User: The target is an arylamine N-acetyltransferase from Alphaproteobacteria.

Target sequence: MSDMPIDIEAYFARIGYEGGREPTLENLTAIQFAHATSIPFENLSILFGQGVQLDLDTLQSKIVGACRGGYCFEQNGLALAALSQLGFKARGLIGRVRWMVEDGVAAPLTHMLICVEFDDGAYIYDGGFGGIRLTGVLKLEPDLVQKTRHEDHRIVRHGENYTIQANLGQAAPDDRWANVCEFTLTPQSPVDYELSSWYTSTHPESLFTNNLIVERPSAEARRMIFNNTFIERKRGEDQTVHEIADVDEMVALLDLHFDLPVETDEQRKVLERFLVPSAL

Starting minibinder sequence: MRRRRRRRIVFKLNKVIKKFESIITKESKKLDKEERKALEAFELALKKLLRKARKEPKSVEEIIKEVRNLGKARGDKIYEFAQQFIALFRELFR

Predicted complex (target, then binder):
Amino acid sequence: MSDMPIDIEAYFARIGYEGGREPTLENLTAIQFAHATSIPFENLSILFGQGVQLDLDTLQSKIVGACRGGYCFEQNGLALAALSQLGFKARGLIGRVRWMVEDGVAAPLTHMLICVEFDDGAYIYDGGFGGIRLTGVLKLEPDLVQKTRHEDHRIVRHGENYTIQANLGQAAPDDRWANVCEFTLTPQSPVDYELSSWYTSTHPESLFTNNLIVERPSAEARRMIFNNTFIERKRGEDQTVHEIADVDEMVALLDLHFDLPVETDEQRKVLERFLVPSAL
Amino acid sequence: MRRRRRRRIVFKLNKVIKKFESIITKESKKLDKEERKALEAFELALKKLLRKARKEPKSVEEIIKEVRNLGKARGDKIYEFAQQFIALFRELFR
């Protein structure tokens, strides 16, 4: 009988991770980078009517076996189990999406992230944020500006709330700190994620039932599809925004940049719905 | 045994394509619009080839031959990228 719940060898092969298995900060950081740059954020299972299942066998079959991605509950659910099996002192957290959300809007608790404890303190691991995904871990230390392979980040604290911010301007004096995710350290259980994922994947007003959202950073660029828009920011360059002309281009982009081949005419018809700009 | 060998093959294929993606991202900055389209078409064909190789492994030399042919069919500039991929592939599958 093999050890479960995670086939670590297959997971490491999926993300191209060559480092050690010891629960060190160095290995955690390398695993996050490998995961984030290999496994696309995507909500295709929701849009195609396949639903979302969070059991580890389904997550491994989808993400590792079929080379798909997922949204935060899927990606961080898999990562949490893998990190725990490797001996990291990891636990799940829940938060609110703030990225591109108007200030003051009440946002639901629809984002999963991971806290990892070390002797010198706690670190935030998040392999599953759609839009501006972390490519390195963040020390849970308020107001500390931290470099990553991509944007500088910091975590700010107000009472029991923490907010991850990304610097869209890169460095002072041109700092432009944008809110990414707001969270607390309240412990979560698997049933809490099932509830949040059910709402997020099925509610008619959910961001993920109403929009096509696909994102995958590489070492050299960030790339995203949001509805009819392909967005790319190469390292050292201004962001480019390209309106996707038709479903053939969309399917080519999904395969080319996100490793998400579209297999059926039915899937293509679903995707065509997102080529019409939202009126509002 | 067979699971371990397949995992090593999958690992190497995933690694080579990630390395090649970095090269393309850097070098595409120097290309005009038509050249970028041709490179994207090549990269897509290459990804389809490698997807098949993950499922039904081919010999190193069979994969190299197919990549060379993909590059030759698309002109001198794209053939240069095909040769860069082949060099990476030989190094990782040595």

Reply: All structures and binding effects discussed here are computed predictions, not experimental measurements.

User: What does the binder edit R51M do?

Reply: R51M gives a much poorer predicted binder. In the binder's second helix, R51 forms a salt bridge with target D255 and rests against target P261. Methionine keeps a long side chain but drops the charge, and the variant cannot be placed reliably on the target, which suggests that the salt bridge matters. The starting design remains the reference, the best design so far.

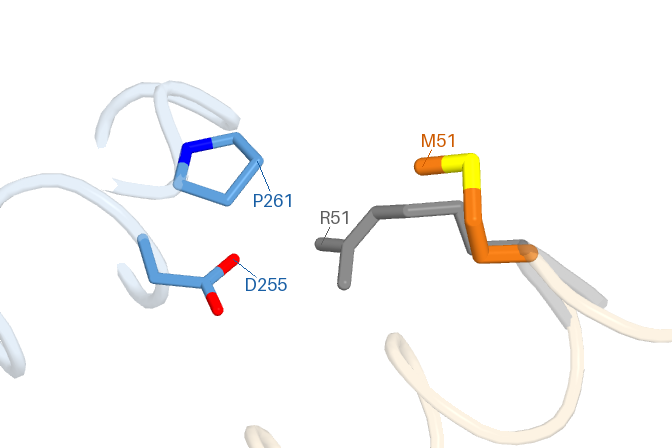
R51M near target D255 and P261, with the variant laid onto the reference pose, the old side chain gray, the new one orange and target residues blue. In every panel, a dashed line is a polar contact in that particular model; the text counts only contacts that most of the models share.

User: What about N14G?

Reply: N14G is computed to be unfavorable and is dropped. Binder N14, in the first helix, hydrogen-bonds to the backbone of target A13. Glycine makes no lasting contact, and binder R7 also loses its packing against target E9. The missing hydrogen bond is a likely cause, and glycine may loosen the helix too.

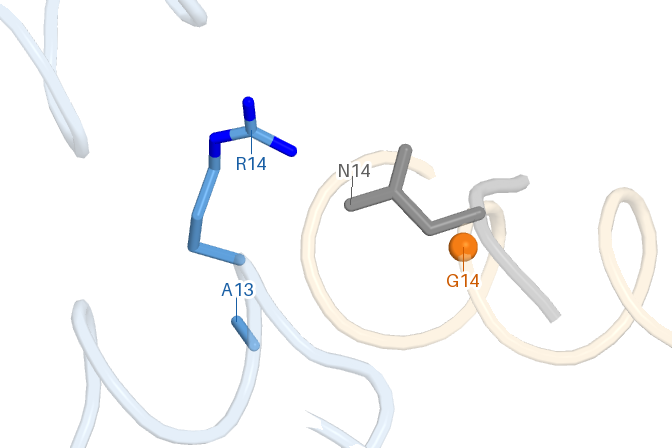
N14G beside target A13 and R14.

User: How does E40V fare?

Reply: The E40V variant is a better predicted binder and becomes the reference. Both side chains lie against target L256 from the binder's second helix, but nonpolar valine plausibly suits a leucine better than glutamate does. Elsewhere, binder K18 gains packing with target S38, and binder K47 no longer sits near the like charge of target R216.

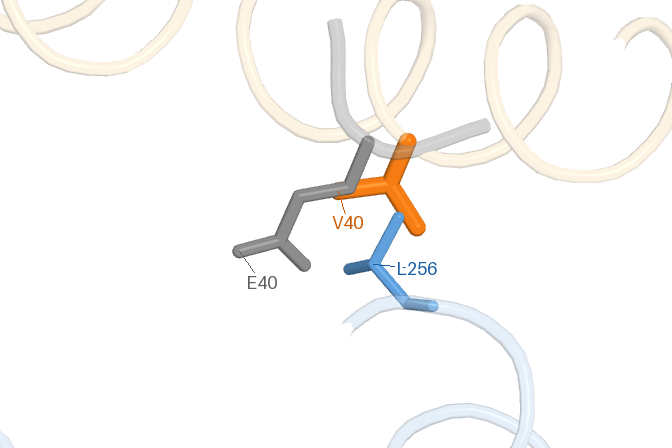
E40V beside target L256.

User: And K18N+S22K+K26N?

Reply: This combination is computed to be strongly unfavorable, so the reference stands. All three positions are in the first helix. In the reference, binder K18 hydrogen-bonds to target T37 and S38 and the backbone of target I15 and A34. Binder S22 hydrogen-bonds to target E220, which binder K26 also touches. The variant has no dependable binding arrangement. Asparagine may be too short to replace K18, but the edits' effects cannot be separated.

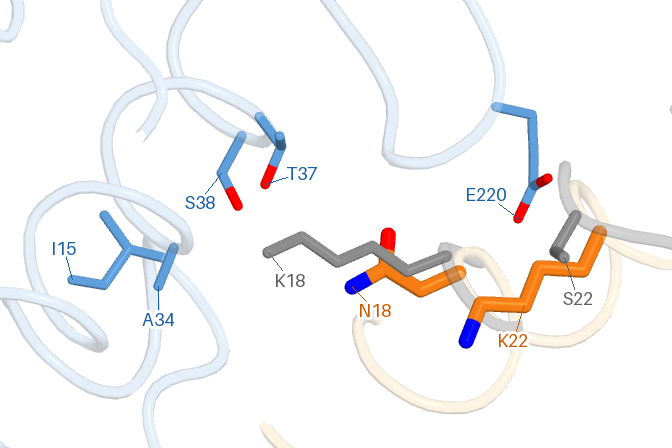
K18N and S22K with target I15, A34, T37, S38 and E220.

User: What happens with R7A?

Reply: Predicted binding is essentially unchanged, and R7A is not kept. In the first helix, binder R7 forms a salt bridge with target D7 and leans on target E9, whereas alanine only grazes target E9 and A13. The arginine's contacts apparently add little net benefit.

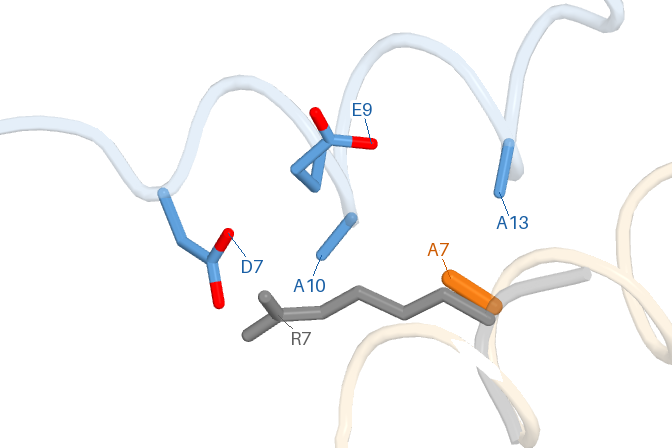
R7A with target D7, E9, A10 and A13.

User: What does F11R+R51N+R54Q do?

Reply: That variant is a far poorer predicted binder and is discarded. Binder F11, in the first helix, covers target A13, G16 and E18, while binder R54, in the second, only brushes target C67. The variant has no trustworthy placement. Losing the salt bridge from binder R51 to target D255 is a reasonable suspect, given R51M, though the other edits may contribute.

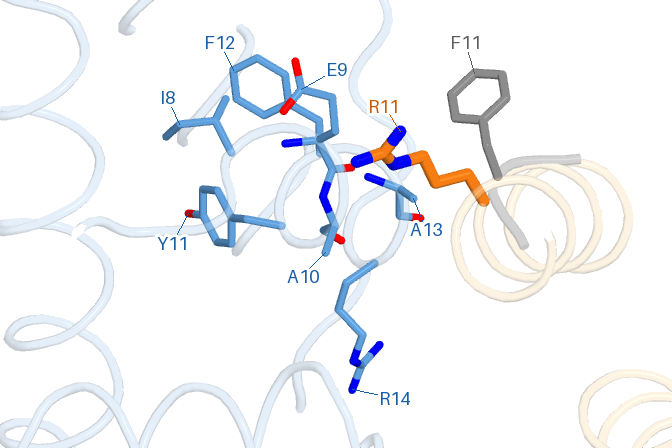
F11R laid onto the reference pose, with target residues I8 through R14.

User: What about R3K+R4S+R7Y?

Reply: Together these give a better predicted binder, and all three carry forward into the reference. Near the start of the first helix, binder K3 forms a salt bridge with target D7, whereas the R3 it replaces has no stable contact. Binder position 4 has none before or after. Binder Y7 replaces the arginine's salt bridge with a hydrogen bond to target D7 and lies across target D7, E9 and A10. The ring may fit this patch well, though no variant isolates its contribution.

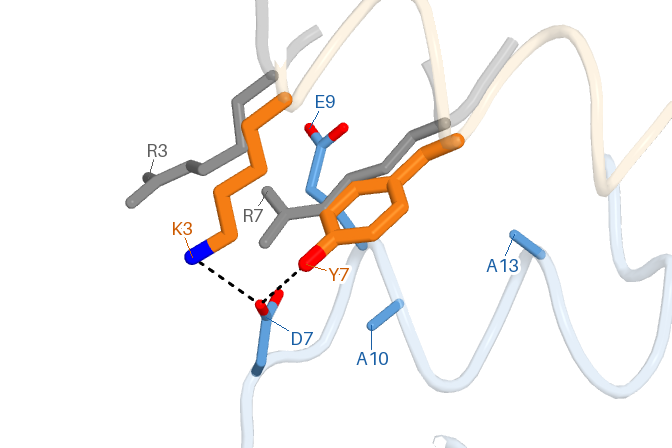
R7Y and R3K with target D7, E9, A10 and A13.

User: What does E43D do?

Reply: E43D is computed to be highly unfavorable and is rejected. Binder E43, in the second helix, rests against target L256, and the variant cannot be positioned with confidence. Aspartate keeps the charge with less reach, but this contact does not explain so large an effect.

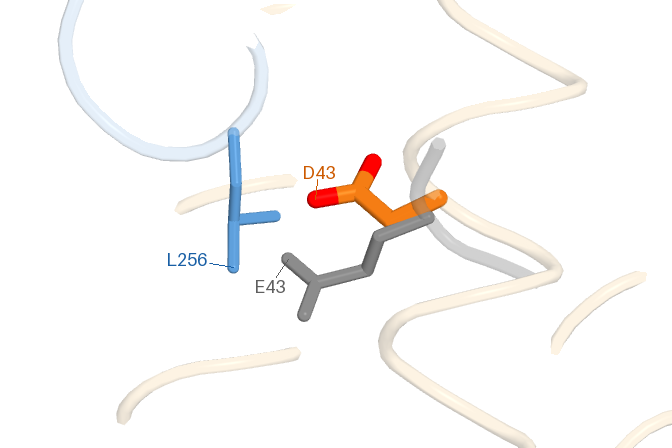
E43D beside target L256.

User: And T25D?

Reply: T25D yields a better predicted binder, the new reference. In the first helix, binder T25 touches target E220 and K234 and hydrogen-bonds to target R223. Aspartate stays against E220, hydrogen-bonds to target S218 and forms a salt bridge with R223, so its charge seems well placed. Binder E21 loses its own bridge to R223 but gains packing with S218, and binder K15 gains packing with target E18.

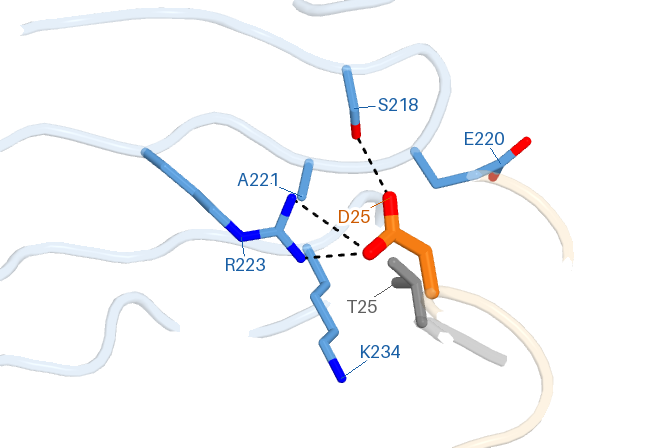
T25D with target S218, E220, A221, R223 and K234.

User: How does N14D+R51E fare?

Reply: The pair makes a much poorer predicted binder and is dropped. The binder sits differently on the target. Binder N14's hydrogen bonds to the backbone of target A13 and R14 disappear, with no stable replacement. Binder E51 lies near the like charge of target D259 instead of pairing with target D255. Repulsion probably contributes, though either edit could be responsible.

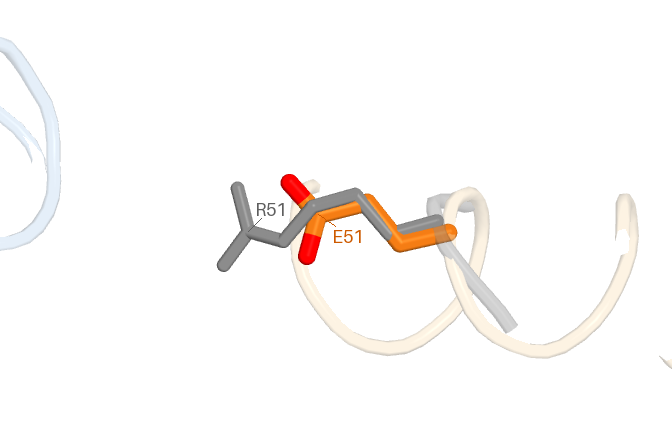
R51E with the old binder laid onto the new pose and no target residue close enough to draw.

User: What about I17K?

Reply: I17K is computed to be favorable and joins the reference. Binder I17, in the first helix, has no consistent target contact, while lysine forms a salt bridge with target D259. Binder K47 also gains packing with target D255 and a hydrogen bond to the backbone of target L256. Added positive charge appears to suit this acidic patch.

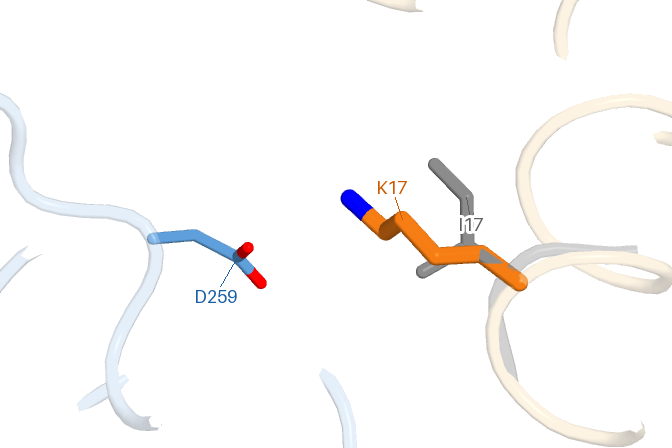
I17K beside target D259.

User: What comes of F11R+K15I?

Reply: This variant is a better predicted binder, and both first-helix edits are kept. Binder F11 touches target A13, G16, Y17 and E18, while arginine retains only A13 and G16. Binder position 15 trades a salt bridge with target E18 for packing against G16 and E18, and binder S22 gains a hydrogen bond to target E220. Isoleucine may cover surface that the ring vacates, but neither edit can be credited alone.

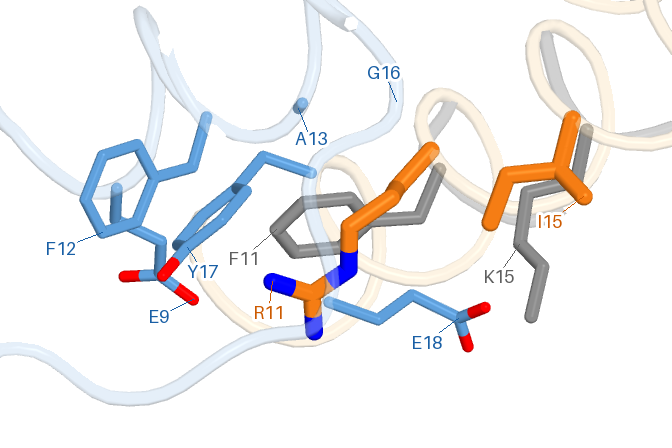
F11R and K15I with target E9, F12, A13, G16, Y17 and E18.

User: And K29S?

Reply: K29S is computed to be about neutral, so the reference keeps K29. Serine loses this first-helix lysine's salt bridge with target E237 and forms no lasting contact, suggesting that the bridge is dispensable.

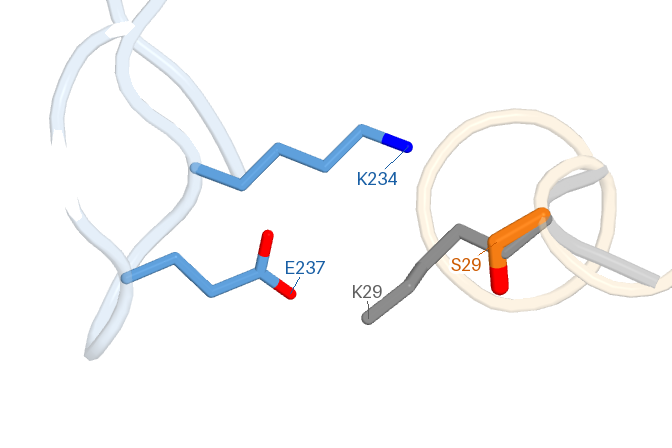
K29S with target K234 and E237.

User: What does E21I+K47R+R51V do?

Reply: It produces a far poorer predicted binder and is not adopted. In the reference's first helix, binder E21 forms salt bridges with target R216 and R223. From the second helix, binder K47 and R51 pair with target D259 and D255, respectively. The variant has no reliable placement. Removing the charges at binder positions 21 and 51 plausibly hurts, while the effect of K47R alone is unknown.

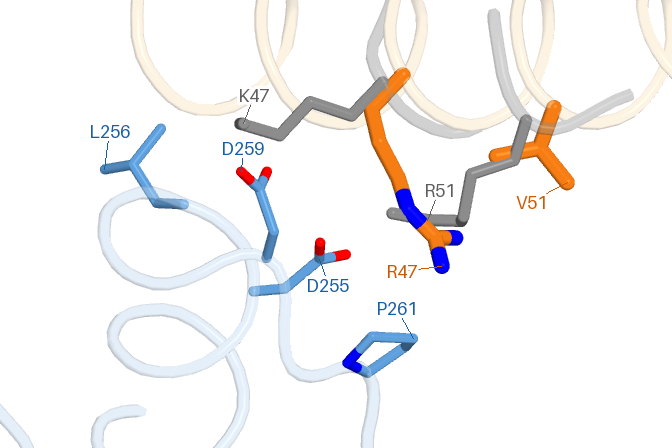
K47R and R51V laid onto the reference pose, with target D255, L256, D259 and P261.

User: Which design is best overall, and what does this target want?

Reply: The design carrying R3K+R4S+R7Y+F11R+K15I+I17K+T25D+E40V leads, and is a far better predicted binder than the start.

Final sequence: MRKSRRYRIVRKLNIVKKKFESIIDKESKKLDKEERKALVAFELALKKLLRKARKEPKSVEEIIKEVRNLGKARGDKIYEFAQQFIALFRELFR

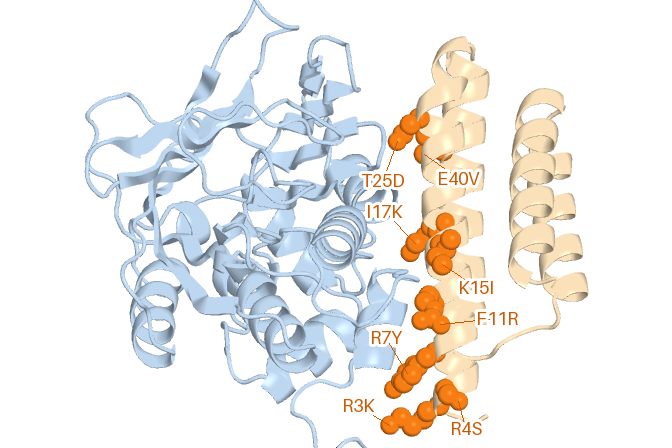
The final complex, with the target pale blue, the binder pale orange and side chains that differ from the start as orange spheres.

The predictions favor complementary charges: positive binder K17, K47 and R51 facing target D255 and D259, and acidic binder E21 and D25 facing the patch of target R216 and R223. Around target L256, they favor nonpolar binder V40 alongside binder L44, and glutamate over aspartate at binder position 43. Binder Y7, R11 and I15 supply packing along target D7 to E18, while binder N14 and K18 supply hydrogen bonds to the target backbone. Support for binder Y7, R11, I15, K18, E21 and K47 comes only from contacts and combined edits, and L44 is untested.

The predictions argue against removing or reversing the charge of binder R51, shortening binder E43, putting glycine at binder position 14, or combining K18N+S22K+K26N. The salt bridges from binder R7 and K29 appear expendable.